The target is a bacterial Activator of Hsp90 ATPase homologue 1/2-like C-terminal domain-containing protein, with the sequence: MTPERIRNVTHHVVVNAPIERAFAVFTEQFGAFKPREHNLLAVPIAETVFEPQVGGHIYDRGIDGSICRWARVLAYEPPHRVVFSWDIGPTWQLETDQSKTSEVEVRFTPEDGRRTRVDLEHRHLERHGPGWRSVADGVDGDAGWPLYLGRYLALFNDGGSR

The starting design is a 65-residue minibinder: SLSEKEIKKIILEILVEMIKTANKMRIEVQEKIKKDPGNKELQKELNILFKIANALSYMYWLVEQ

A model of the two together, with the target as the first chain:
Amino acid sequence: MTPERIRNVTHHVVVNAPIERAFAVFTEQFGAFKPREHNLLAVPIAETVFEPQVGGHIYDRGIDGSICRWARVLAYEPPHRVVFSWDIGPTWQLETDQSKTSEVEVRFTPEDGRRTRVDLEHRHLERHGPGWRSVADGVDGDAGWPLYLGRYLALFNDGGSR
Amino acid sequence: SLSEKEIKKIILEILVEMIKTANKMRIEVQEKIKKDPGNKELQKELNILFKIANALSYMYWLVEQ
């Protein structure tokens, strides 16, 4: 028996900020870098909220008050680690069966006291079932995690890191 | 004469209606995919509609700034 190949998606950036600032921006200003064009609601997103505790969600609230809870916070270890689920399946619909969701780990490591390395790893993508490779391709592509991390990085370039 | 704020409001309202239209079409395609999983033409339609809705949503964000 040959085990099915698994595929993890990994990306990183280095930001010009100490670890506490890098973590706080990621978890408290998530809506500032989450691409608004990635939208499962019928209306524009008014805000994206990251609830900073285990059992919290990452959710979008539409301008009409509608809610899309697309992630569950699975670990919250400031200032160095957060894990959340990815509840969006290959048909761009929410998955309510938690056994069919993947996981995103974000780790924060000091580089040199003024900079922080942020490593993102998206694991267990095969749990989405048939079509899981399209989810992997999507989050690994230019419009996926690189876009999130690029916009996140840009938050530290305007006016310097303090 | 319209102020910058009034022009932005009008443009945002137009973008909301375009986004609603694109997303209504997307949701209808997603419902069809539930009934016919693995249909490559439906998946192609879904991808196109997401690209359009994503572009409109980005424009909304730019104007709202």
């Amino acid at each position: 028996m040959t085990p099915e190949r698994i595929r993890n998606v990994t990306h990183h950036v280095v930001v010009n900020a100490p670890i506490e600032r890098a973590f706080a921006v990621f978890t408290e200003q998530f809506g500032a870098f989450k691409p608004r064009e990635h939208n499962l609601l019928a209306v524009p997103i008014a805000e994206t909220v990251f609830e900073p505790q285990v059992g919290g969600h990452i959710y979008d609230r539409g301008i009409d008050g509608s809610i899309c809870r697309w992630a569950r916070v699975l670990a919250y270890e400031p200032p160095h680690r957060v894990v959340f689920s990815w509840d969006i399946g290959p048909t761009w619909q929410l998955e309510t069966d938690q056994s069919k969701t993947s996981e995103v780990e974000v780790r924060f490591t000091p580089e040199d006291g003024r900079r922080t390395r942020v490593d993102l790893e998206h694991r267990h993508l095969e749990r989405h079932g048939p079509g899981w490779r399209s989810v992997a391709d999507g989050v690994d592509g230019d419009a996926g995690w690189p876009l999130y991390l690029g916009r996140y990085l840009a938050l530290f370039n305007d006016g310097g890191s303090r | 004469s319209l102020s910058e704020k009034e022009i932005k409001k009008i443009i945002l309202e137009i973008l909301v209606e375009m986004i609603k239209t694109a997303n209504k079409m997307r949701i209808e395609v997603q419902e069809k995919i539930k009934k016919d999983p693995g249909n490559k033409e439906l998946q192609k339609e879904l991808n196109i509609l997401f690209k359009i809705a994503n572009a409109l949503s980005y424009m909304y964000w730019l104007v709202e700034q």

The site consists almost entirely of two target loops. One runs from Arg36 to Pro44, offering exposed backbone and the nonpolar side chains of Leu40, Leu41, Ala42, Val43 and Pro44. The other contributes Thr91, Trp92 and Gln93, while Ile63 and the helical Arg151 lie at the margins. The binder's first helix packs against Val43 and Pro44 and hydrogen bonds to the backbone of both loops, and its second helix lies along Arg36, Glu37 and Trp92. Every structure described here, and every gain, loss or absence of effect, is a computational estimate rather than a measurement. Mutations always refer to the binder, and each mutant is compared with its parent, the best design up to that point.

The K20Q mutant ranks worse than the starting design. In the parent, Lys20 of the first helix packs against the target's Val43, presumably through the methylene groups of its long side chain. Glutamine is shorter and uncharged, and may cover the valine less well. The mutant yields no reliable binding pose, however, so this explanation cannot be checked, and Lys20 is kept.

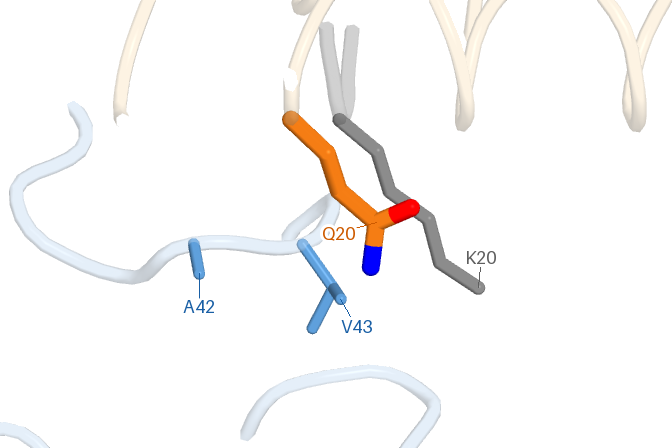
K20Q beside the target's Ala42 and Val43, with the old side chain in gray, the new one in orange and target residues in blue. Dashes in these pictures mark polar contacts in a single prediction; some don't hold up in repeat predictions, and the text doesn't count them.

With I19E + I33V, predicted binding is essentially unchanged. Both positions lie on the first helix. Glu19 preserves the isoleucine's packing on the target's Val43 and Pro44 and adds a hydrogen bond to Asn39, while Val33 still meets the target's Thr91. Elsewhere, the binder's Ser57 gains a hydrogen bond to Asn39 and its Tyr60 reaches Ile63, but its Arg26 loses a bond to the Leu41 backbone. These gains and losses may cancel, and neither mutation is adopted.

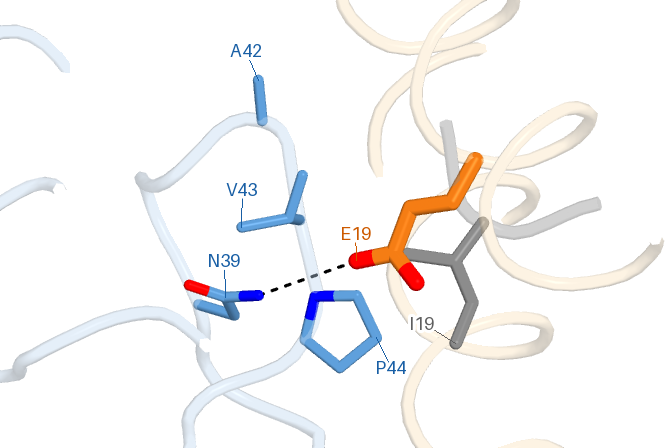
I19E with the target's Asn39, Ala42, Val43 and Pro44.

K34V is computed to be unfavorable. Lys34, on the first helix, only grazes the target's Gln93, so its contacts do not account for the result, and the mutant cannot be placed on the target with confidence. Valine is a poorer helix former than lysine and may unsettle the binder at this point, though that is conjecture. The parent stands.

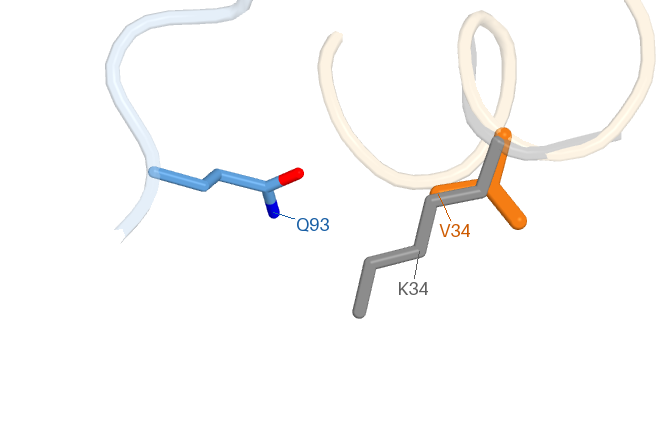
K34V, laid onto the parent's pose, near the target's Gln93.

The double mutant K20F + Q43K is far less likely to bind, by the model. It replaces the lysine that rests on the target's Val43 with a rigid aromatic ring, and adds a positive charge on the second helix, where the binder's Gln43 scarcely reaches the target's Pro90. No dependable pose emerges. The earlier result with K20Q makes position 20 a plausible cause, but the two mutations are not separated here, and both are discarded.

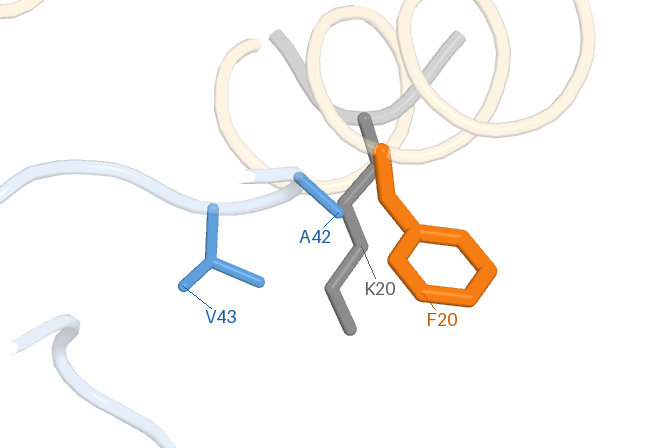
K20F next to the target's Ala42 and Val43.

S57N is expected to enhance affinity. Ser57, on the second helix, packs only against the target's Glu37. Asparagine keeps that contact and extends to the target's Asn39, both packing against it and forming a hydrogen bond. An amide can donate and accept hydrogen bonds at a greater reach than the serine hydroxyl, which probably suits this polar stretch of the loop. The mutant becomes the parent.

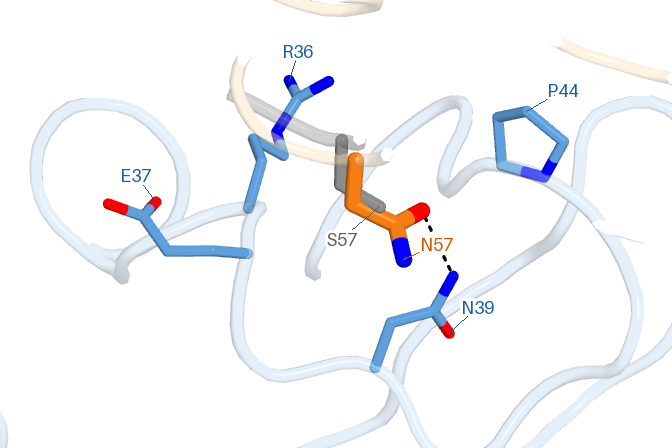
S57N among the target's Arg36, Glu37, Asn39 and Pro44.

F50I + N54I ranks better than this new parent. The two positions are one turn apart on the second helix. Phe50 packs on the target's Leu40 and Trp92, whereas Ile50 retains only Trp92. At position 54, asparagine contacts Glu37 alone, and isoleucine adds His38 and Trp92. The binder's Arg26 now packs against Trp92 as well. The pair seems to build a better nonpolar surround for the target's indole ring, although neither mutation can be credited individually. Both are carried forward.

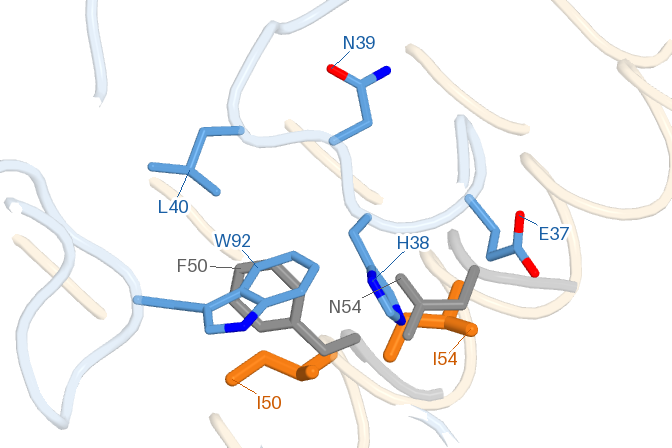
N54I and F50I with the target's Glu37, His38, Asn39, Leu40 and Trp92.

I50V is computed to be neutral. Valine is one carbon smaller than isoleucine but has the same branched, nonpolar character, and it still packs on the target's Trp92. The extra carbon appears to contribute little. With nothing gained, the parent keeps Ile50.

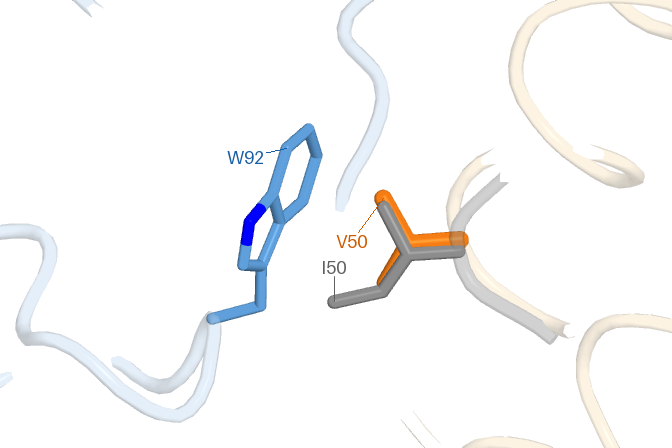
I50V against the target's Trp92.

For N23H, predicted binding is much stronger. Asn23, on the first helix, hydrogen bonds to the backbone of the target's Leu41 and Ala42 and packs on Ala42. Histidine bonds instead to the Leu40 backbone and packs on both Leu41 and Ala42. The binder's Ala53 also comes into contact with Trp92, while its Val16 loses Ile63. Since hydrogen bonding is rearranged rather than extended, the benefit may come from a flat ring covering the loop more fully than an amide does. His23 joins the parent.

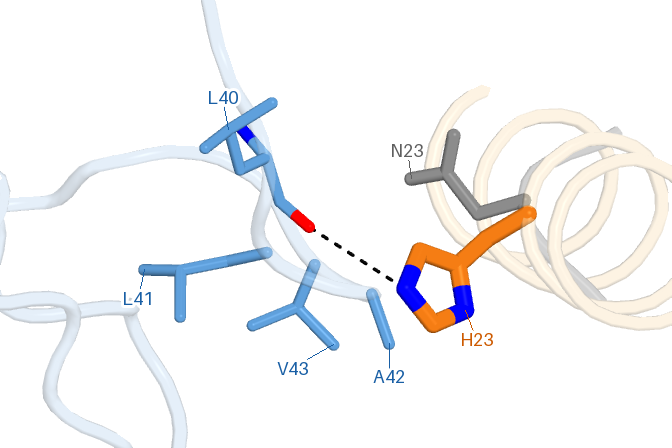
N23H alongside the target's Leu40, Leu41, Ala42 and Val43.

R26N + L46I is expected to reduce affinity. Arg26 of the first helix links the two target loops, hydrogen bonding to the Leu40 backbone and packing on Trp92. The much shorter asparagine does neither and only brushes Thr91. On the second helix, Ile46 packs on the target's Thr91 as leucine does. The binder also loses the bond from Gln30 to the Trp92 backbone and the packing of Ala53 on that residue. Loss of the arginine's reach is the likelier cause, though a contribution from L46I cannot be excluded. The pair is rejected.

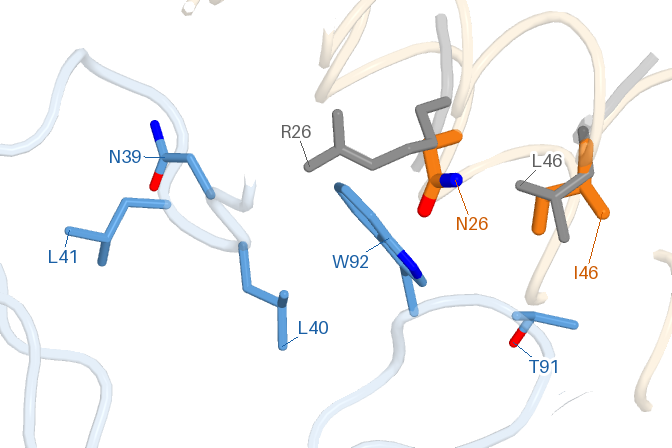
R26N and L46I with the target's Asn39, Leu40, Leu41, Thr91 and Trp92.

The K34A + Q43L mutant ranks level with the parent and is not adopted. The binder's Lys34 and Gln43 make only glancing contact with the target's Gln93 and Thr91, respectively, and neither replacement holds a persistent contact. The lysine thus seems dispensable in this background. The earlier penalty for K34V may reflect something particular to valine, since alanine is well suited to a helix.

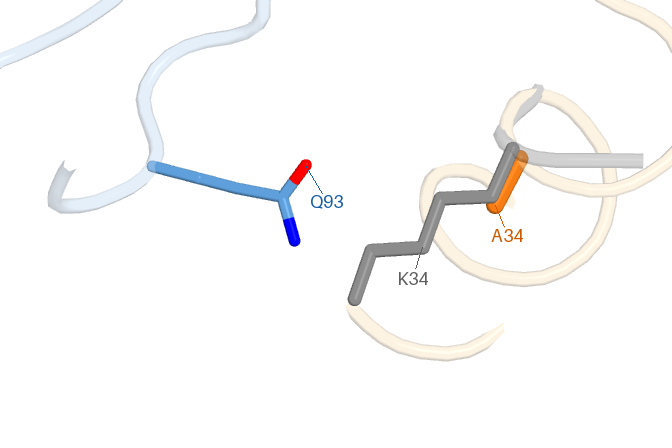
K34A near the target's Gln93.

I19F ranks far worse. Ile19 packs on the target's Val43 and Pro44, and phenylalanine keeps both contacts while adding Ala42. Yet the binder's His23 loses its bond to the Leu40 backbone, and its Ile54 no longer packs on His38. The larger ring may shift the binder against the loop, so that a local gain costs fit along both helices. Ile19 is retained.

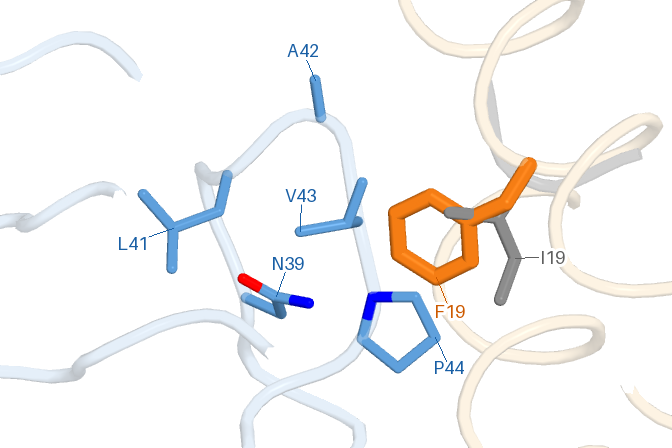
I19F with the target's Asn39, Leu41, Ala42, Val43 and Pro44.

Q43L on its own leaves predicted binding about the same. The binder's Gln43 lies at the fringe of the target's Thr91, and leucine finds no lasting partner there. A nonpolar side chain presumably offers little where it has no surface to bury, in agreement with K34A + Q43L. The parent is unchanged.

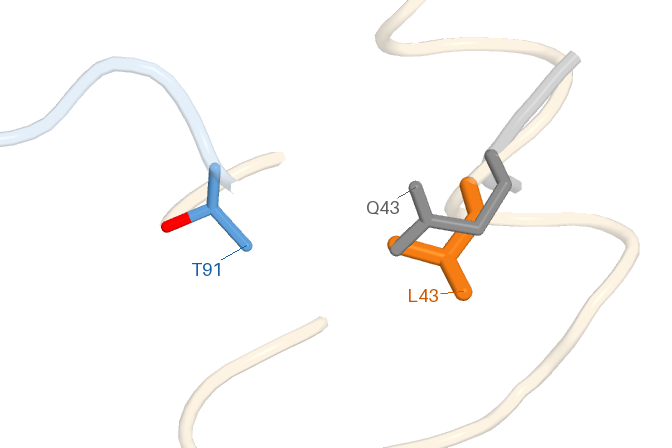
Q43L near the target's Thr91.

The Y58H mutant is about as likely to bind as the parent, by the model. Tyr58, on the second helix, packs against the target's Glu37. Histidine keeps this packing and adds a hydrogen bond to the same residue, and the binder's Trp61 gains contact with Arg151. A bond near the surface must compete with water, which may be why the additions bring no net benefit. Tyr58 stays.

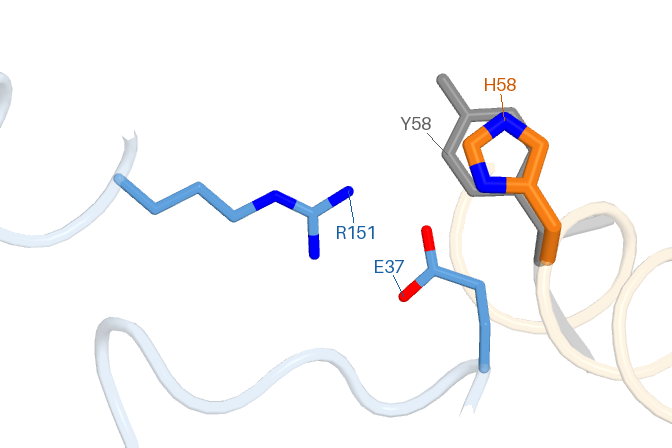
Y58H with the target's Glu37 and Arg151.

I33V, now made alone, has no appreciable computed effect. In the current parent, Ile33 is only in marginal contact with the target's Thr91, and the same is true of valine. Shortening a side chain that buries so little target surface evidently costs little, and the mutation is not taken up.

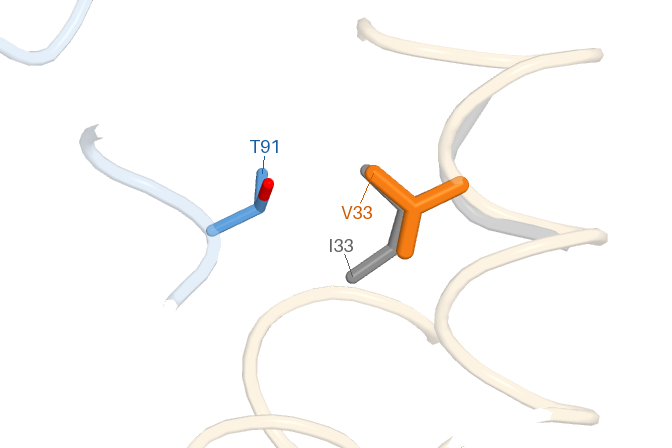
I33V beside the target's Thr91.

H23Y also ranks alongside the parent, which keeps its histidine. Tyrosine packs on the target's Leu41 and Ala42 as histidine does, but lacks the hydrogen bond to the Leu40 backbone. This supports the inference that ring packing matters more at position 23 than that particular bond, although the larger ring could be compensating for its loss.

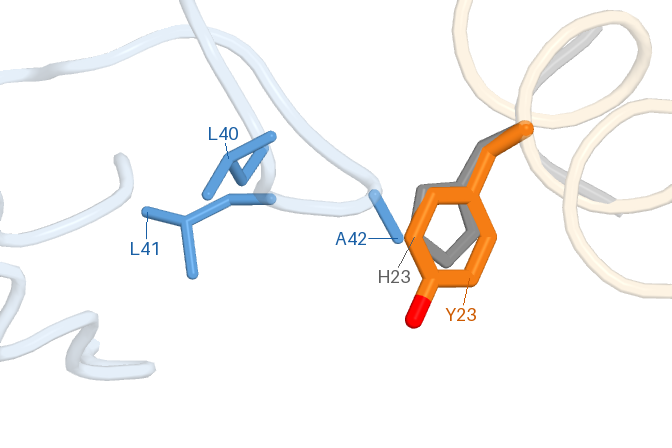
H23Y with the target's Leu40, Leu41 and Ala42.

With I19Y, predicted binding is weaker. Tyrosine hydrogen bonds to the backbone of the target's Asn39 and Leu41 and packs on Ala42 and Val43, but gives up the isoleucine's contact with Pro44. The binder's Lys20 leaves Val43, and its His23 switches its backbone bond from Leu40 to Leu41 while losing its packing on Leu41. As with phenylalanine, a bulky ring appears to disturb its neighbors, whereas the slimmer glutamate was tolerated together with I33V. The mutation is rejected.

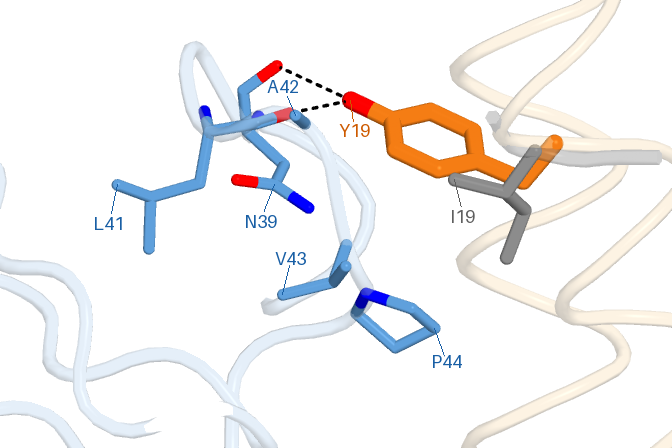
I19Y among the target's Asn39, Leu41, Ala42, Val43 and Pro44.

The best design overall therefore carries N23H + F50I + N54I + S57N. It ranks far better than the starting design, and its interface is confidently predicted. Its sequence is: SLSEKEIKKIILEILVEMIKTAHKMRIEVQEKIKKDPGNKELQKELNILIKIAIALNYMYWLVEQ

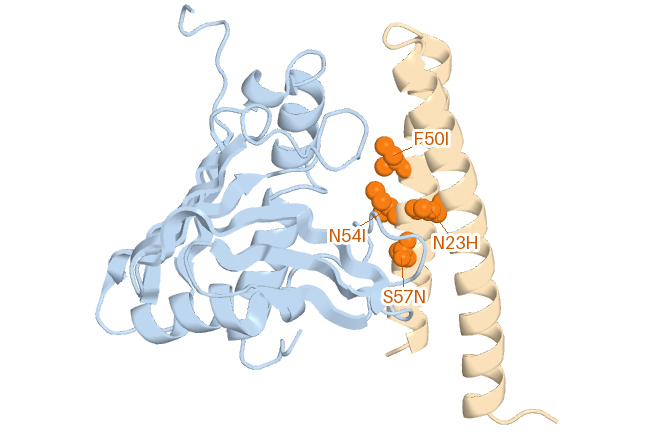
The final complex, with the target in pale blue, the binder in pale orange and the side chains that differ from the starting design as orange spheres.

Taken together, the predictions favor a binder that grips both target loops at once. On the first helix, they favor isoleucine at 19 and lysine at 20 against the target's Val43, and a histidine or tyrosine ring at 23 over Leu41 and Ala42. The binder's Arg26 has the length to link the Leu40 backbone with Trp92, and its Gln30 bonds to the backbone of Thr91 and Trp92. On the second helix, the preference is for branched nonpolar side chains at 50 and 54, which flank the target's Trp92 along with the binder's Ala53, and for asparagine at 57 to pair with the target's Asn39. The binder's Val16 and Tyr60 on Pro44, Leu46 on Thr91, Tyr58 on Glu37, and Trp61 and Glu64 on Arg36, the last through a salt bridge, complete the modelled interface.

The changes to avoid are aromatic rings at binder position 19, the replacements tried for Lys20, valine at 34 and, probably, a short side chain at 26. Valine at 33, leucine at 43 and histidine at 58 are tolerated but offer no predicted gain. On this target, an added contact seems to help only if the surrounding fit to the loops is preserved.